Engineer: The target is UPF0102 protein KC900_00375 from an Omnitrophica bacterium.

Target sequence: MSSRSPVPGSGGVAEQLAAERLCQSGYVVREKNYRCPLGEIDIVAEDGDVLCFIEVKFRAGEQQGHPLEAITPAKRRTISLVALHYLQAYAVADDVTVRFDAVAVTLGEDSCEVQIVPGAFESSI

Starting minibinder: QEEEEGNTERVELPSSEDFDSREDIEEWIERVVELFAAIPGNPVDRLMLLLLLESPLQRKFDVSEEEFDEFKERYQEVEDEEEFREALEDLLFN

Co-folded model of the target and the binder:
Amino acid sequence: MSSRSPVPGSGGVAEQLAAERLCQSGYVVREKNYRCPLGEIDIVAEDGDVLCFIEVKFRAGEQQGHPLEAITPAKRRTISLVALHYLQAYAVADDVTVRFDAVAVTLGEDSCEVQIVPGAFESSI
Amino acid sequence: QEEEEGNTERVELPSSEDFDSREDIEEWIERVVELFAAIPGNPVDRLMLLLLLESPLQRKFDVSEEEFDEFKERYQEVEDEEEFREALEDLLFN
Repeated sequence: MSSRSPVPGSGGVAEQLAAERLCQSGYVVREKNYRCPLGEIDIVAEDGDVLCFIEVKFRAGEQQGHPLEAITPAKRRTISLVALHYLQAYAVADDVTVRFDAVAVTLGEDSCEVQIVPGAFESSI
Repeated sequence: QEEEEGNTERVELPSSEDFDSREDIEEWIERVVELFAAIPGNPVDRLMLLLLLESPLQRKFDVSEEEFDEFKERYQEVEDEEEFREALEDLLFN
């Protein structure tokens, strides 16, 4: 449930949906919209003992049958740098396993799909 | 024999190509209310339904962004299909 905006647009609802879907699957959300000077991460959550940095991808329109584009190298670098900032800011132990996930929200004309993609990319730093 | 869909959830709206009469709109509303009734208490499906409603409400019914934002707030408080039907009918007919 998001309290940052009294009137979220489709992107804000998509991020709320992603967080709820992750919780349904057993993730524990630690923080949403983690920001630092280097950028931001949409969702930080735990999947058991794995600390996950999660990108929410929202796709609307008639793009059925096309795979979601891979997260760009520049975006992976940004997310990797912000994740490192998070680990240092919260003094996360060196032996904690880290993973980069995505949640794909695909909105068609008459349908909506939500997919969790564990390990969507590897750290680029 | 069930198929595994552990990582993917999907919700579909009843389709309608055109609304030529009030009766078409009322039939669509009834089918949407039936869909809502099938998903009570499930926050994921409720948010998916909300996302699905935005385009047809704005594009086909000319619901303004402000009106849809008010509907979103009311939708969060809806507890049953009667309240959902009332919220949707108020949006479309009042």

Analyst: All structures and binding outcomes here are computed predictions, not measurements.

Engineer: The first design swaps binder Asn42 to Asp and Leu47 to Tyr. Asn42 hydrogen-bonds to target Gln24, and Leu47 rests against target Gln16, Leu17 and Glu20. Does this strengthen or weaken the complex?

Analyst: It greatly weakens the predicted complex, leaving no reliable pose. Tyrosine may crowd the target helix, or aspartate may repel target Glu20. The starting binder remains our template.

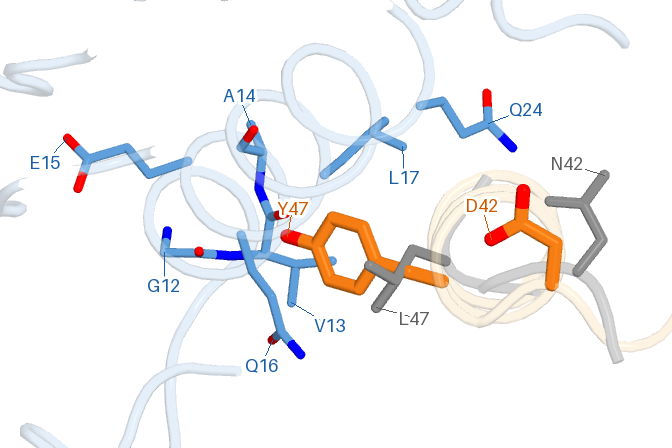
Asn42 to Asp and Leu47 to Tyr, overlaid on the template's pose near target Gln16, Leu17 and Gln24, with old side chains gray, new ones orange and target residues blue. Only one of the repeated predictions is pictured each time, with dashes for its possible hydrogen bonds; the text follows the consensus of the predictions, so the two can differ.

Engineer: Next come Ser15 to Gly and Met48 to Leu. Ser15 grazes target Asp110, while Met48 contacts target Leu17, Cys112, Glu113 and Val114. Does binding rise?

Analyst: No, predicted binding falls sharply, and the binder's placement becomes uncertain. Glycine could loosen the loop, or leucine could fit differently; this pair cannot tell us which.

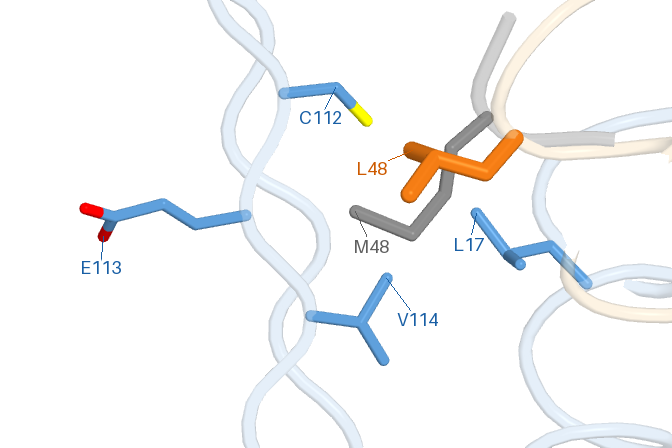
Met48 to Leu, overlaid on the template's pose beside target Leu17, Cys112 and Val114.

Engineer: Binder Glu54 hydrogen-bonds to target Ser10. How does Glu54 to Asp change affinity?

Analyst: It lowers predicted affinity. Aspartate only brushes that serine. It keeps the charge but is a carbon shorter, probably too short for the bond.

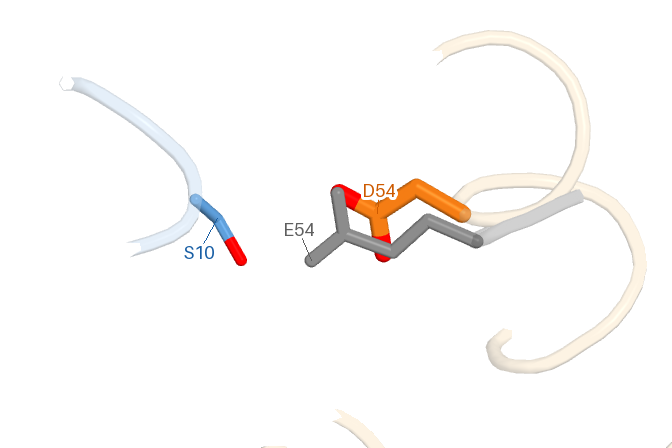
Glu54 to Asp beside target Ser10.

Engineer: Binder Glu73 just reaches target Pro6. With Glu73 to Trp, would the binder hold more firmly?

Analyst: No, about as firmly in the model. Tryptophan does lie against the proline, but contact with this possibly flexible end of the target seems to add little. We keep glutamate.

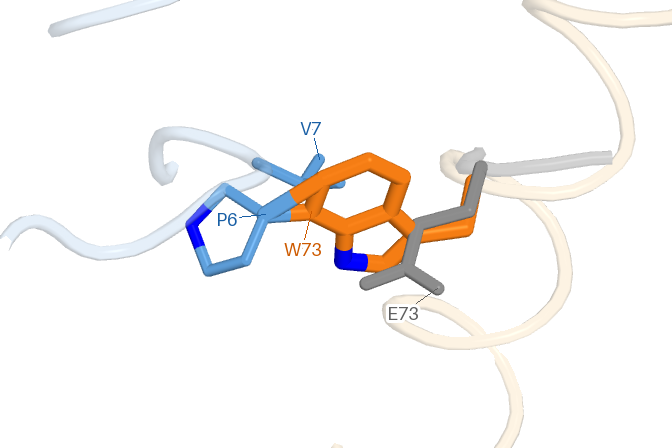
Glu73 to Trp near target Pro6 and Val7.

Engineer: Take Leu47 to Ser, at the target helix, with Lys72 to Ile. Lys72 hydrogen-bonds to the backbone of target Pro8. Is this an affinity gain?

Analyst: No, it greatly reduces expected affinity, and no dependable pose emerges. Serine offers little nonpolar surface to target Leu17, and isoleucine cannot make lysine's bond. Either could matter.

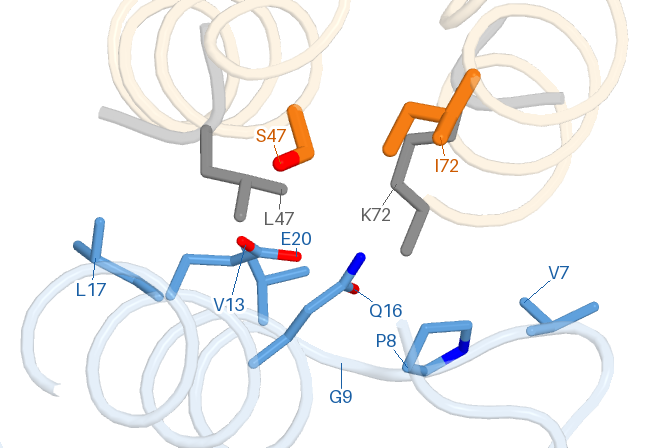
Leu47 to Ser and Lys72 to Ile, overlaid on the template's pose near target Leu17 and Pro8.

Engineer: Now Val11 to Leu and Leu47 to Gln. Val11 pairs its backbone with target Cys112, and Leu47 still meets the helix. Gain, loss, or wash?

Analyst: A predicted loss. Leu11 keeps the pairing, but Gln47 touches target Val13 and Leu17, giving up Gln16 and Glu20. Binder Leu51 and Glu54 also lose target Ser10. A polar side chain may sit poorly here, though Leu11 could contribute.

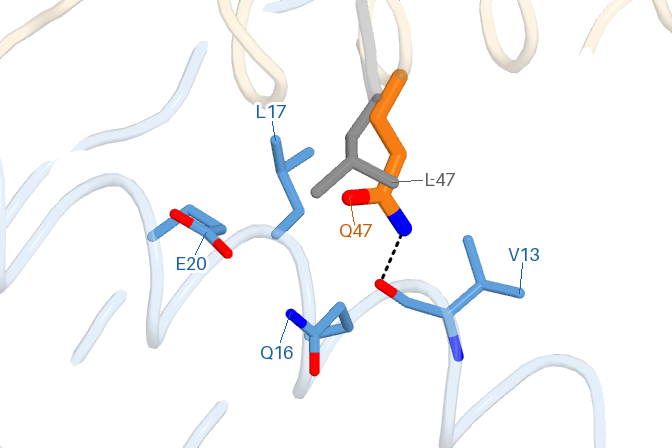
Leu47 to Gln among target Val13, Gln16, Leu17 and Glu20.

Engineer: What about Gly6 to Ala with Leu47 to Ile? Gly6's backbone hydrogen-bonds to target Arg21. Stronger or weaker?

Analyst: Neither, by prediction, so the template stays. Ile47 keeps all of leucine's partners, suggesting that a medium-sized hydrophobic residue suits this spot. Ala6 hardly reaches target Arg21, but binder Asn7 takes over the bond.

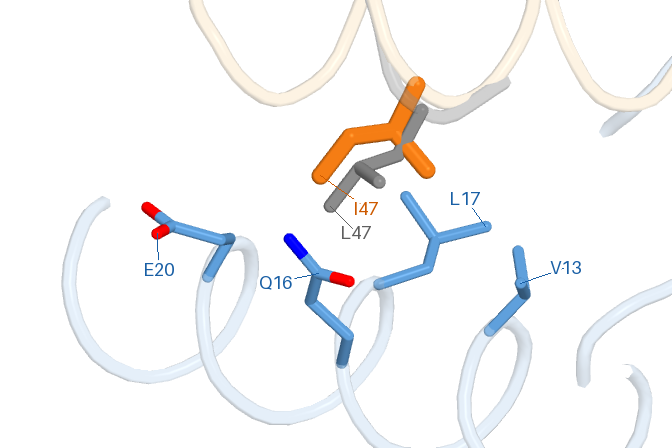
Leu47 to Ile against target Gln16, Leu17 and Glu20.

Engineer: Next are Glu9 to Thr and Pro56 to Ala. Glu9 leans on target Arg21 and pairs its backbone with target Val114; Pro56 has no lasting target contact. Does binding rise?

Analyst: Yes, predicted binding rises, and this becomes the template. Thr9 keeps the pairing and hydrogen-bonds to target Arg21. Ala56 makes no steady contact, but nearby binder Ser55 now meets target Leu107, and binder Arg59 bonds to the backbone of target Glu109. Threonine favors strands, and removing proline may regularize the helix, so either swap could be responsible.

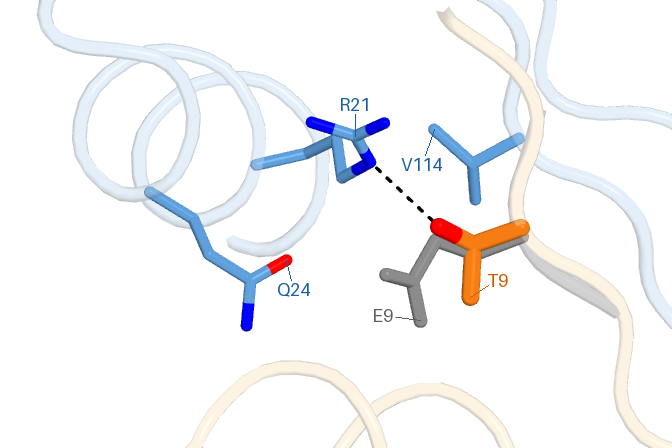
Glu9 to Thr beside target Arg21 and Val114.

Engineer: How does Met48 to Leu with Glu65 to Asp change affinity? Met48 lies between target Leu17 and the target strand, and Glu65 skims target Pro8.

Analyst: It raises predicted affinity, and both swaps carry forward. Leu48 retains methionine's partners, binder Leu51 gains target Cys112, and Asp65 has no steady contact. The less flexible leucine may help, though its effect isn't isolated. Its earlier setback probably came from Gly15 or the different template.

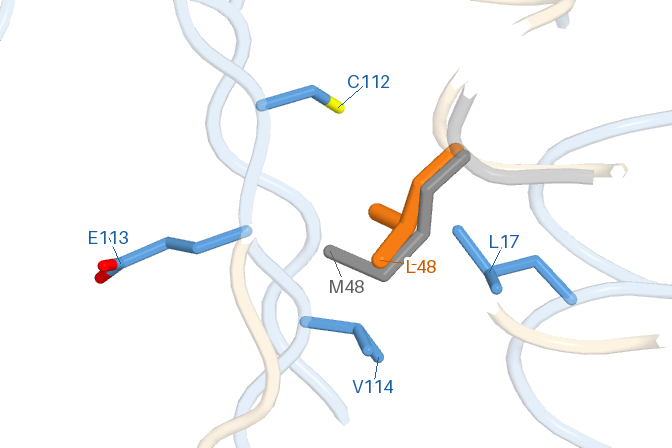
Met48 to Leu against target Leu17, Cys112, Glu113 and Val114.

Engineer: Binder Leu52 touches target Leu107, Asp110, Ser111 and Cys112. With Leu52 to Ala, would the hold be firmer?

Analyst: Yes, the modelled hold is firmer, making this the template. Ala52 touches only target Ser111, but binder Leu13 now rests on target Asp110, and binder Ser55 bonds to the backbone of target Gly108. Less bulk probably lets this target loop settle closer, outweighing hydrogen bonds lost at binder Asn7 and Asn42.

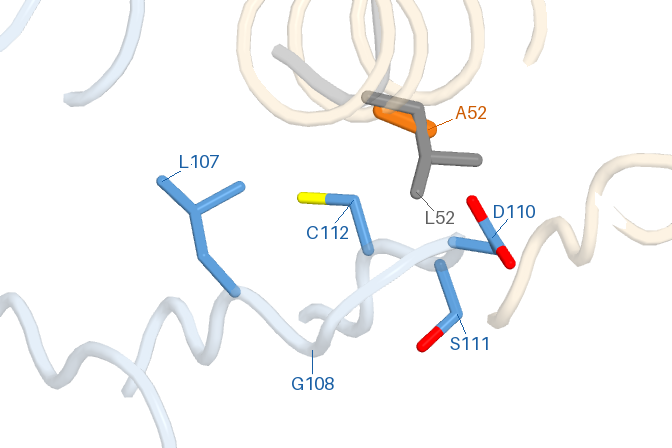
Leu52 to Ala near target Leu107, Asp110, Ser111 and Cys112.

Engineer: Consider Leu13 to His and Arg59 to His. Leu13 contacts target Asp110, including a backbone bond, and Arg59 forms salt bridges with target Glu109 and Asp110. Does affinity improve?

Analyst: No, computed affinity drops steeply, with no convincing pose. Histidine is shorter than arginine and mostly neutral, so it probably cannot serve that acidic pair. His13 may also disturb the loop.

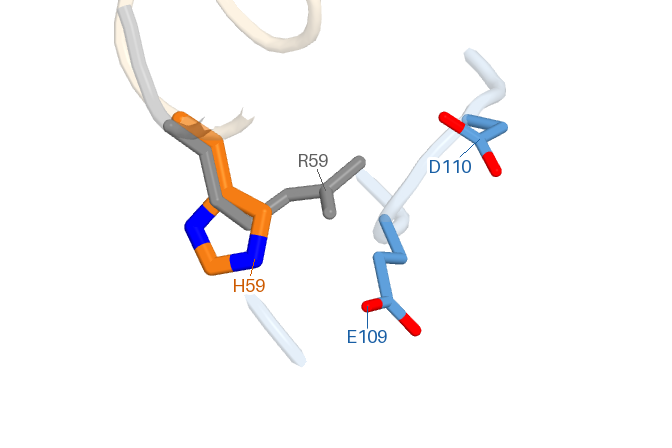
Arg59 to His, overlaid on the template's pose beside target Glu109 and Asp110.

Engineer: Glu12 to Thr changes a binder strand residue lying against target Ser111. Gain, loss, or wash?

Analyst: A predicted wash, so glutamate stays. Threonine keeps the contact, although binder Arg10 loses its bond to that serine. The charge here seems dispensable.

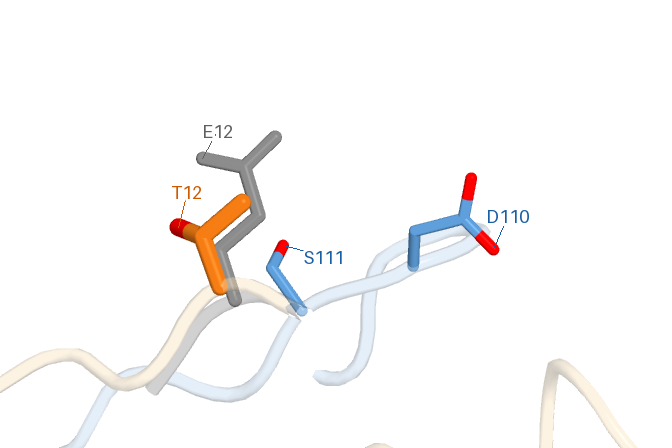
Glu12 to Thr beside target Asp110 and Ser111.

Engineer: Binder Ala52 sits against target Ser111. Does Ala52 to Arg strengthen or weaken the complex?

Analyst: It severely weakens the modelled complex, which has no settled pose. Despite the acidic residues nearby, arginine probably lacks room, consistent with alanine outperforming leucine.

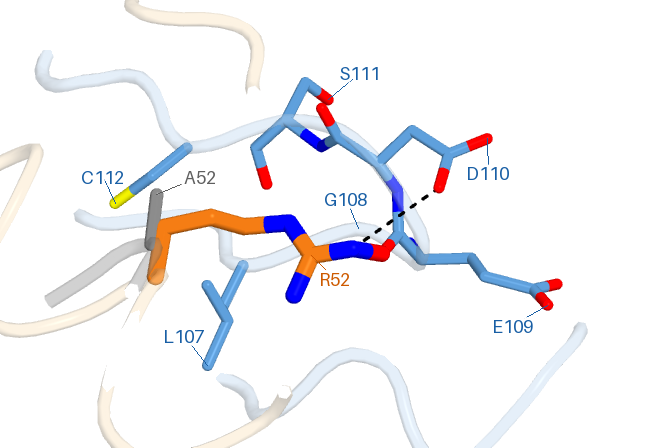
Ala52 to Arg, overlaid on the template's pose by target Leu107 through Cys112.

Engineer: Phe19 sits in a binder loop without persistent target contact. Does binding rise after Phe19 to Pro?

Analyst: No, predicted binding stays flat. Proline makes no steady contact either, which likely explains it. The template is unchanged.

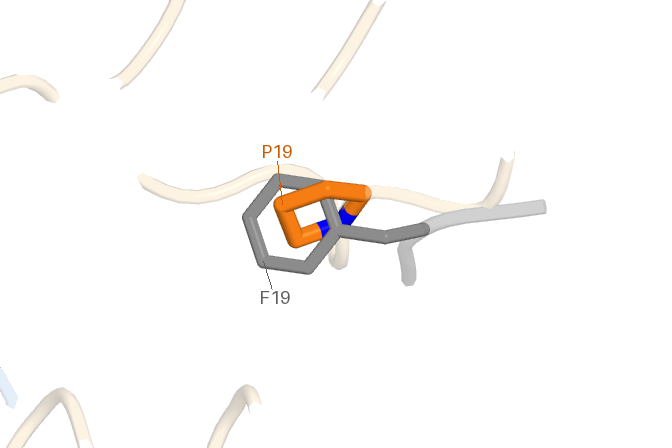
Phe19 to Pro, with no target residue close enough to draw.

Engineer: Leu91, in the binder's last helix, is also off the interface. How does Leu91 to Ala change affinity?

Analyst: Expected affinity hardly changes, so leucine stays. Ala91 remains out of contact. Binder Arg59 loses several contacts, while binder Lys60 gains a salt bridge with target Glu109 and binder Leu50 meets target Val13. These shifts may offset each other.

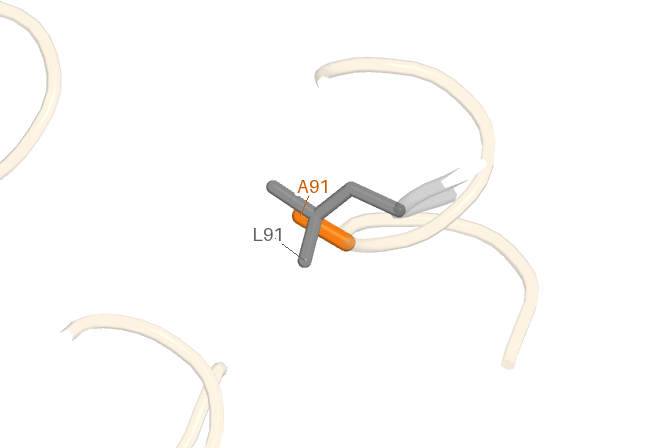
Leu91 to Ala, with no target residue close enough to draw.

Engineer: Glu12 touches target Ser111, and Leu13 touches target Asp110. With Glu12 to Gln and Leu13 to Ile, would the binder hold more firmly?

Analyst: No, the predicted hold is about the same. Gln12 bonds to the backbone of target Asp110, and Ile13 preserves leucine's contacts, but binder Arg10 loses its salt bridge with target Glu113. The exchange appears roughly even.

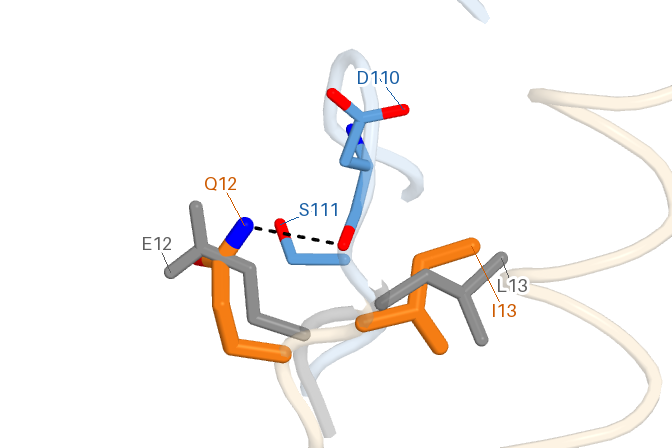
Glu12 to Gln and Leu13 to Ile beside target Asp110 and Ser111.

Engineer: Which design comes out best?

Analyst: The template carrying Glu9 to Thr, Met48 to Leu, Leu52 to Ala, Pro56 to Ala and Glu65 to Asp. It is predicted to bind far better than the start.

Final sequence: QEEEEGNTTRVELPSSEDFDSREDIEEWIERVVELFAAIPGNPVDRLLLLLALESALQRKFDVSDEEFDEFKERYQEVEDEEEFREALEDLLFN

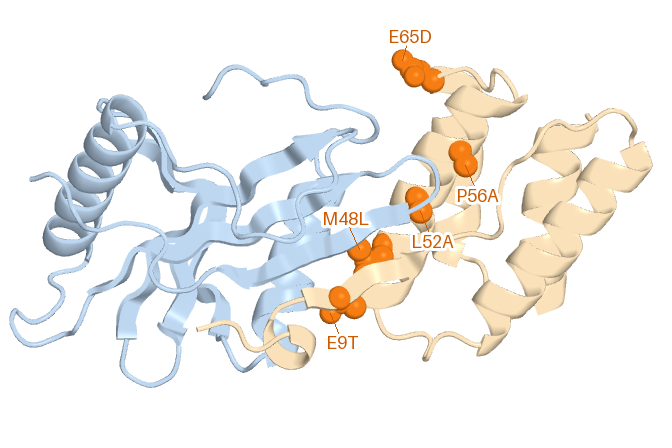
The final complex, with the target pale blue, the binder pale orange and side chains that differ from the start as orange spheres.

Engineer: So what does this target want from a binder?

Analyst: The predictions favor a strand and a helix working together. Binder positions 7, 9, 11 and 13 make backbone bonds to target Ile116, Val114, Cys112 and Asp110. Thr9 adds a hydrogen bond to target Arg21, and Arg10 a salt bridge with target Glu113. Position 12 tolerates several polar side chains.

On the binder helix, they favor medium-sized hydrophobic residues at 44, 47, 48 and 51, covering the target surface around Val13, Leu17, Glu20 and Val114. Position 52 does best small, with Ser55 bonding to the target loop's backbone and Arg59 meeting its acidic Glu109 and Asp110.

They argue against bulk at 52 and shortening Glu54. From paired swaps, they more tentatively disfavor polar or aromatic residues at 47, glycine at 15, and histidine at 13 or 59.